Client: What is the target?

Consultant: An isochorismatase from Hyphomicrobiales, possibly just one domain of it. The binder is a nanobody, and both chains are numbered sequentially, without an antibody numbering scheme.

Client: These are the sequences.

Target: MNTQPCPSATAPVSKEALRAQVRRFLDDDPADDDNLMDFGLNSIAAMQLVAEWKAARLDVNFVEFARCPTLDALWDLLKRKSMGDA

Starting nanobody: EVQLVESGGGLVQPGGSLRLSCAASGGTSGGSAMGWFRQAPGKEREFVAAIDTNTGNTAYADSVKGRFTISADNSKNTAYLQMNSLKPEDTAVYYCAKERWFLEFDWGQGTLVTVSS

In silico complex, binder last:
């Protein structure tokens, strides 16, 4: 297994890094605009992702996550948080 | 309608341990996650730990990882939060949460945990 371990307090630096973080919890590979819940993302996985991002100082809340759980939307959200646009 | 009964809060010295319990009864929710959030005075409610009662998968806030352990007993519809190595910054009202559907929860009444000398 050459998969990266769960990123410890590291913000994803690219959309591909975000995809890898999320893929750990999915049954299949989604398109960037697919609803992640249809691919197996559940509340526990979302909580774990939010906890990892908060440890990396990306303050995402569950309401923001739940509004549209797609790779595109999450990447846009994380970019805004990393730029301090909160 | 889901009813959540929390217990186990109290006053403890730094380095001590407490075990919180949350028994769920009544109504049906669409989700299988149970967990704990906490709210310190003047702060927003924050996620602590959760478990998927069907799969056993867990999630933890970074600030409690390695010190707190969440578990569930499905025969009793009860979740437990074992809190070890408690610190003054763990002082808060701890709320049990039961998933209603994706990232939405029903809440217990809260139990106060105070960690001080």
């Amino acid at each position: 297994m050459n998969t990266q371990p769960c990123p410890s307090a590291t913000a994803p630096v690219s959309k591909e890094a975000l995809r890898a973080q999320v893929r750990r919890f999915l049954d299949d590979d989604p398109a960037d605009d697919d609803n992640l819940m249809d691919f197996g993302l559940n509340s526990i996985a979302a909580m774990q992702l939010v906890a990892e991002w908060k440890a990396a100082r990306l303050d995402v809340n569950f309401v923001e996550f739940a509004r549209c759980p797609t790779l595109d939307a999450l990447w846009d959200l994380l970019k805004r948080k990393s730029m301090g646009d909160a | 309608e889901v009813q959540l009964v929390e217990s186990g809060g109290g006053l403890v010295q730094p380095g001590g341990s407490l075990r919180l319990s949350c028994a769920a009864s009544g109504g049906t929710s669409g989700g299988s996650a149970m967990g704990w959030f906490r709210q310190a005075p003047g702060k927003e409610r924050e996620f602590v730990a959760a478990i998927d009662t069907n799969t056993g998968n867990t999630a933890y806030a970074d600030s409690v990882k390695g010190r707190f352990t969440i578990s569930a007993d499905n025969s009793k519809n009860t979740a437990y939060l074992q809190m070890n190595s408690l610190k003054p910054e763990d002082t808060a009202v701890y709320y049990c949460a039961k998933e209603r559907w994706f990232l939405e929860f029903d809440w217990g009444q809260g139990t106060l945990v105070t960690v001080s000398s």

Where is the site?

Consultant: On a mostly helical surface, where the target's hydrophobic I44, A46, M47, F62, F65 and A66 lie alongside its polar S43, Q48 and K54. Every structure and binding change here is a model's prediction for that variant, not a measurement. Each trial is compared with the parent sequence, the best design so far.

Client: What do I51V and L103F do together?

Consultant: They make the nanobody much less likely to bind, by the model. Its I51, in CDR2, only grazes target I44. Its L103, in CDR3, nestles against target S43, A46, M47, F62, F65 and A66, with a backbone hydrogen bond to S43. The variant has no reliable pose. A rigid ring may crowd leucine's niche, but this trial cannot separate the mutations.

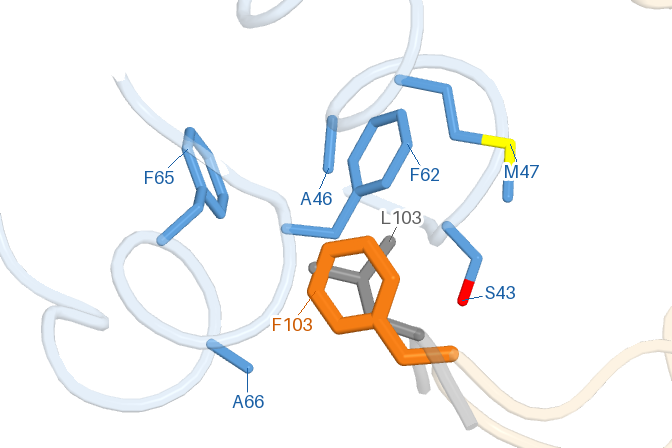
L103F is shown with the old side chain in gray, the new one in orange, and target residues including S43, M47 and F62 in blue. Each close-up shows one of several predicted models, with close polar atoms joined by dashes; the text goes by what most predictions agree on, which may be fewer bonds.

Client: How about A33F with F105Y?

Consultant: The modelled interaction gets far weaker. In the parent, A33 of CDR1 rests on target I44, and F105 of CDR3 on target M47. One mutation adds a whole ring and the other puts a hydroxyl near a hydrophobic contact. Either could interfere, and the model cannot place the variant with confidence.

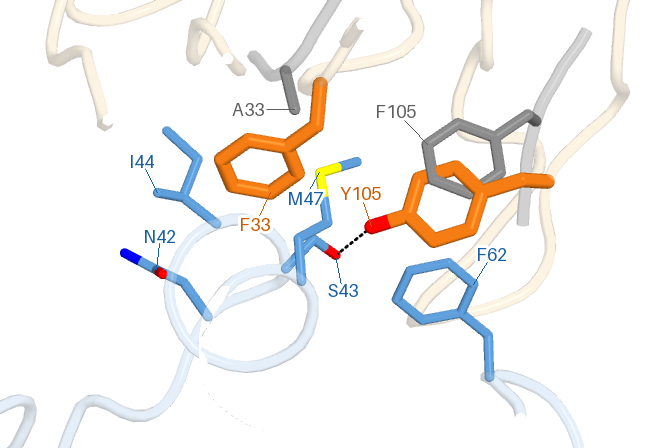
A33F and F105Y are shown with target S43, I44, M47 and F62.

Client: And A59Q with F102I?

Consultant: That pair is expected to hurt. The binder's F102, in CDR3, spreads across target M37, N42, S43, A46, F65, A66 and P69, whereas isoleucine keeps no lasting contact. In CDR2, A59 lies against target M47 and Q48, but glutamine meets target F25 and I44 as the pose shifts. The binder's framework F37 and F47 also leave target F62. Losing the broad ring is a plausible cause, though glutamine may contribute.

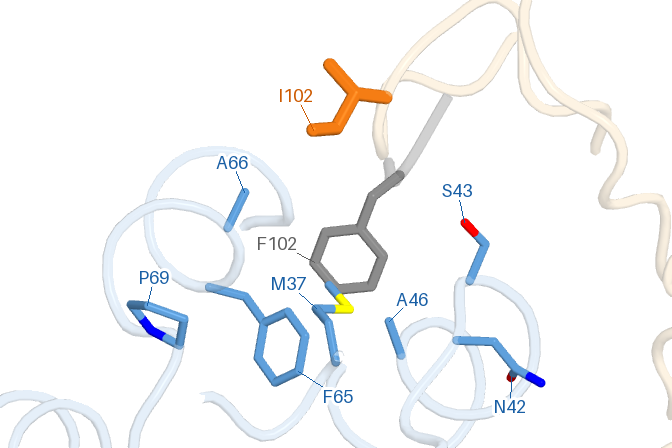
F102I is shown with target M37, S43, F65 and A66.

Client: What happens with A50G and E99G?

Consultant: This variant is expected to be a much weaker binder. The parent's A50, in CDR2, touches target M47, and its E99, in CDR3, hydrogen-bonds to target S43. Glycines remove both side chains and may loosen the backbone. No dependable pose remains to show which loss matters more.

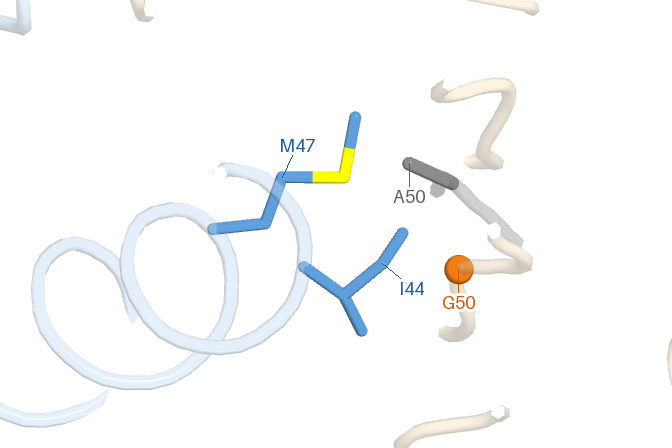
A50G is shown with target I44 and M47.

Client: What does T58Y do?

Consultant: Predicted binding is about the same, so the parent sequence stands. Threonine and tyrosine at this CDR2 position both just brush target I44 and Q48, so the ring finds little to grip. Binder D52 loses contact with target I44, and binder F102 with target P69, at no evident cost.

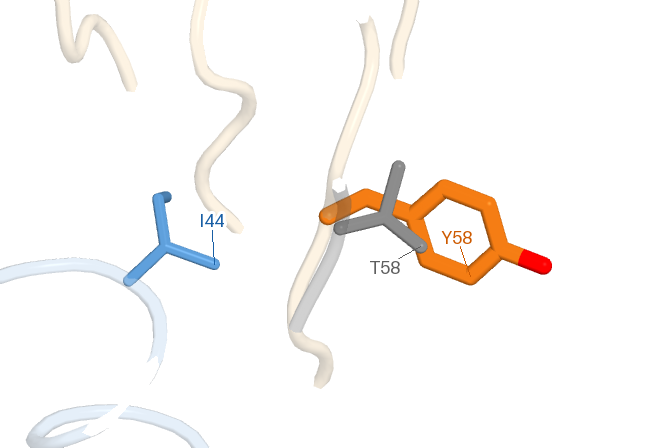
T58Y is shown with target I44.

Client: How does A59G fare?

Consultant: It is computed to be favorable, and it joins the parent sequence. Alanine sits against target M47 and Q48, while glycine only skims target I44 and Q48. Elsewhere, binder F37 gains target M47, and the framework's E44 forms a salt bridge with target K54, though it also nears the like-charged target D59. Binder A33 and D52 ease off target I44, and binder F47 leaves target F62. Removing the methyl group may let the framework settle more comfortably.

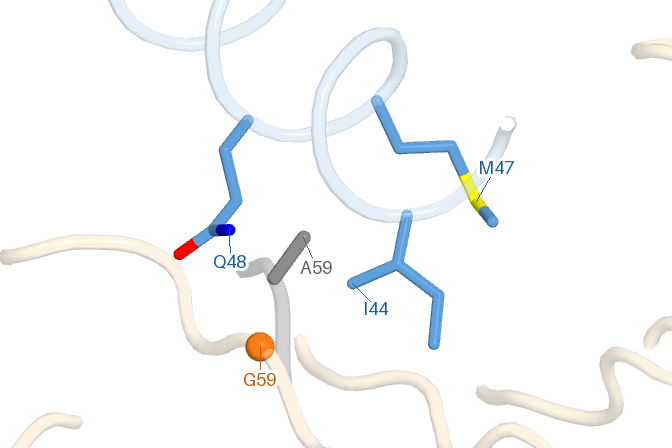
A59G is shown with target I44, M47 and Q48.

Client: And T55S?

Consultant: The modelled interaction hardly changes, and the mutation is not kept. Neither threonine nor serine at this CDR2 position holds a contact with the target, so the lost methyl group probably has little to affect.

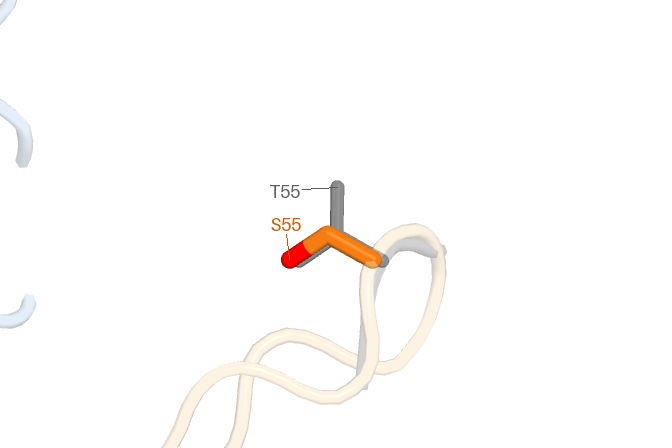
T55S is shown, with no target residue near enough to draw.

Client: What about E99D?

Consultant: The nanobody becomes less likely to bind, by the model. Aspartate keeps glutamate's charge and its hydrogen bond to target S43, and binder F102 and L103 even gain contacts nearby. However, binder E44 loses its salt bridge with target K54, while binder D62 moves away from the like-charged target E52. Perhaps the shorter side chain pulls CDR3 toward the target at the framework's expense.

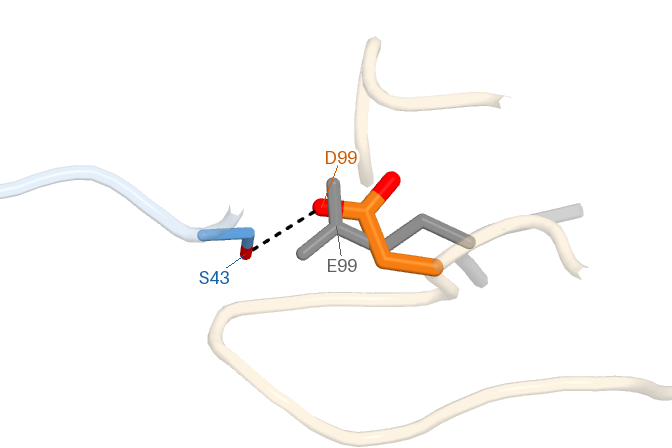
E99D is shown with target S43.

Client: What is the prediction for A33V?

Consultant: It is expected to help, and it is carried forward alongside A59G. In this parent, the binder's A33 scarcely reaches target S43, I44 and M47. Valine makes a proper contact with target I44, suggesting that a small branched hydrophobe fills the gap.

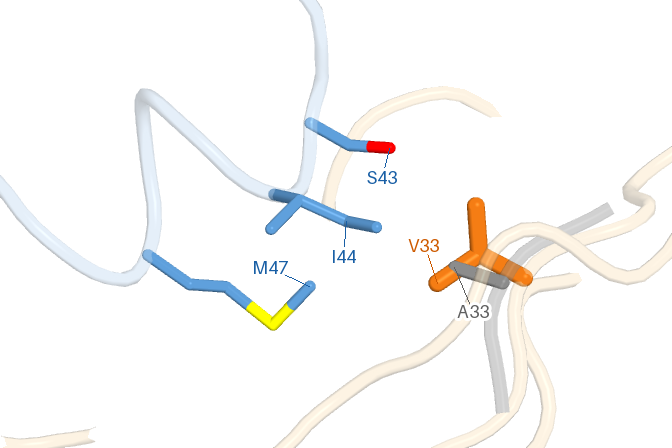
A33V is shown with target S43, I44 and M47.

Client: And L103F on its own?

Consultant: It is computed to be strongly unfavorable. The parent's leucine fits against target S43, A46, F62 and F65, and with phenylalanine the model finds no convincing pose. This mutation is therefore enough to do the damage alone. Both residues are hydrophobic, so size or shape is the likely problem.

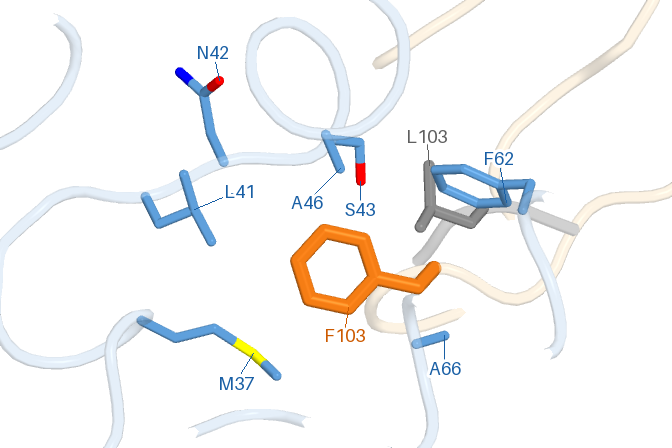
L103F is shown with target M37, S43, A46 and F62.

Client: What do D52V and G59L give?

Consultant: A far weaker binder is expected. Both CDR2 positions go from glancing contact to real packing, valine on target I44 and leucine on target I44, M47 and Q48. Binder F102 also gains target L41, and binder L103 a backbone hydrogen bond to target S43. But binder E44 loses its salt bridge to target K54, and binder F47 leaves target A51. The added bulk may lever the framework away, although neither mutation is tested alone.

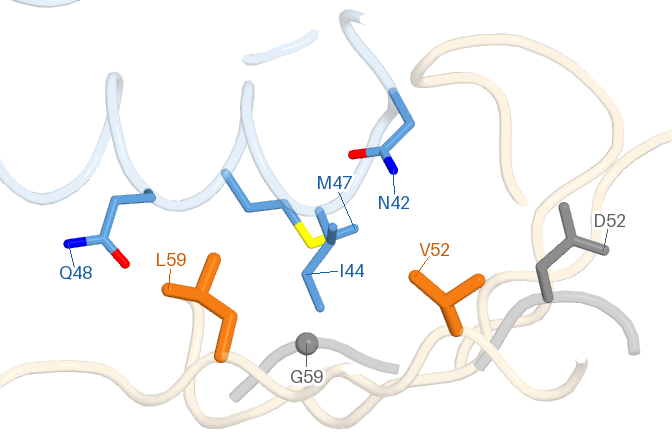
G59L and D52V are shown with target I44, M47 and Q48.

Client: How about L103Y with F105L?

Consultant: The modelled interaction weakens sharply, and no trustworthy pose emerges. In the parent, L103 occupies its niche by target A46, F62 and F65, while F105 covers target M47 and F62. Tyrosine probably fits that niche as poorly as phenylalanine, and losing the binder's ring at 105 may add to the cost.

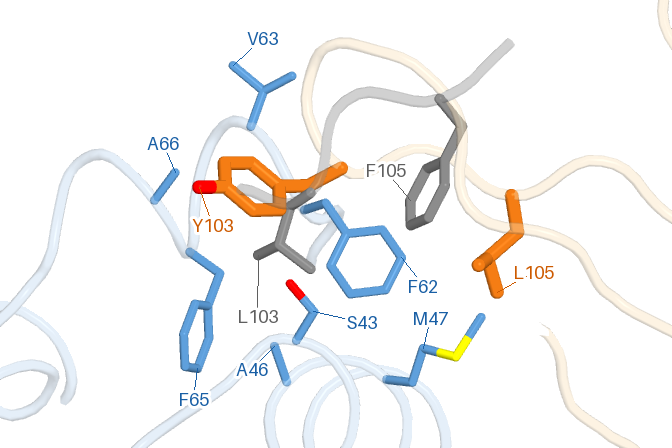
L103Y and F105L are shown with target A46, M47, F62 and F65.

Client: What about G30S with G31R?

Consultant: The model makes this variant more likely to bind, and both mutations enter the parent sequence. Neither CDR1 position has a persistent target contact before or after, so contacts do not explain the gain. Replacing two glycines might stiffen the loop, but that is conjecture, and the credit belongs to the pair.

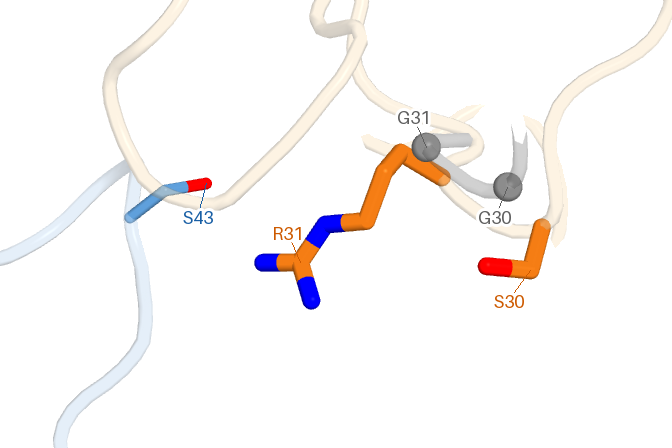
G31R and G30S are shown with target S43.

Client: And E99P?

Consultant: It is expected to hurt badly. The binder's glutamate hydrogen-bonds to target S43, whereas the proline variant has no credible pose. Proline cannot make that side-chain bond and also constrains the backbone, so it may distort CDR3.

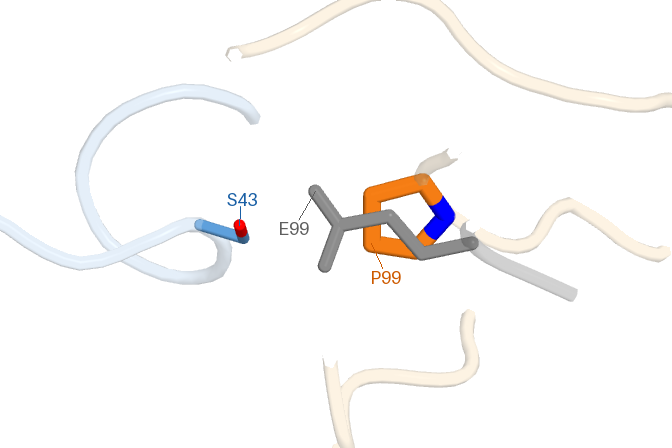
E99P is shown with target S43.

Client: What does N54R do?

Consultant: Predicted binding stays essentially level, so the parent sequence is unchanged. Neither asparagine nor arginine at this CDR2 position engages the target consistently, and the added charge seems to find no partner.

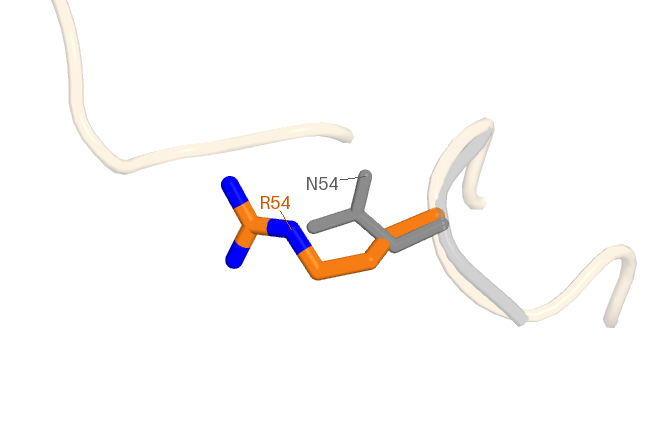
N54R is shown, with no target residue within drawing range.

Client: And G59K with F105L?

Consultant: The pair is computed to be highly unfavorable. The parent's G59 passes lightly by target I44 and Q48, and its F105 lies on target M47 and F62. The variant cannot be placed reliably. A long, charged lysine may crowd a spot where glycine helps, or leucine may cover less than the ring does.

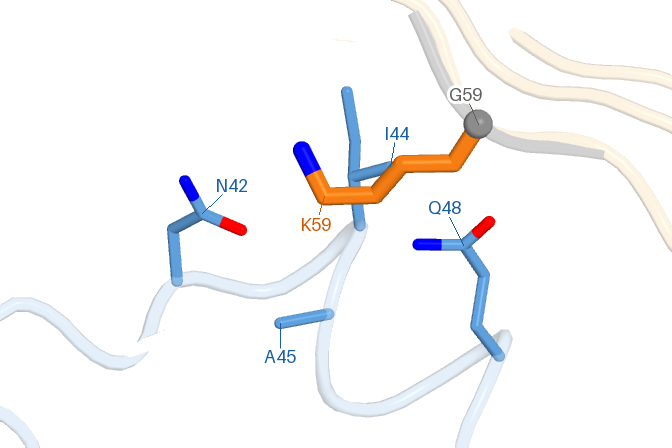
G59K is overlaid on the parent's pose, with target N42, I44, A45 and Q48.

Client: Which design comes out best overall?

Consultant: The one carrying G30S, G31R, A33V and A59G. It is expected to be a much stronger binder than the starting nanobody, with moderate confidence in its predicted interface.

Final nanobody: EVQLVESGGGLVQPGGSLRLSCAASGGTSSRSVMGWFRQAPGKEREFVAAIDTNTGNTGYADSVKGRFTISADNSKNTAYLQMNSLKPEDTAVYYCAKERWFLEFDWGQGTLVTVSS

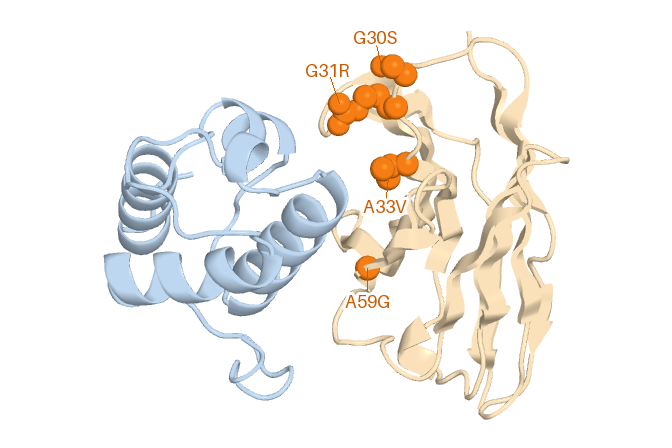
The final complex has the target in pale blue, the binder in pale orange, and side chains that differ from the start as orange spheres.

Client: So what does this target want from a binder?

Consultant: The predictions favor close-fitting hydrophobic cover. In CDR3, that means leucine at 103 against target A46, F62 and F65, flanked by F102 on target M37 and A66 and F105 on target M47 and F62. Those two rings are only replaced in paired mutations, so their case is less certain. The binder's F37, F47 and A50 also surround target M47, and valine at 33 suits target I44.

On the polar side, they favor glutamate at binder 99 for target S43, and an arrangement that lets binder E44 reach target K54. Glycine is preferred at binder 59, and S30 with R31 helps for unclear reasons. The substitutions tried at binder 54, 55 and 58 make little difference.

The predictions argue against aromatic rings at binder 103, against aspartate or proline at 99 and, more tentatively, against bulk at 33 or 59. Extra packing is no sure gain when it costs contacts elsewhere.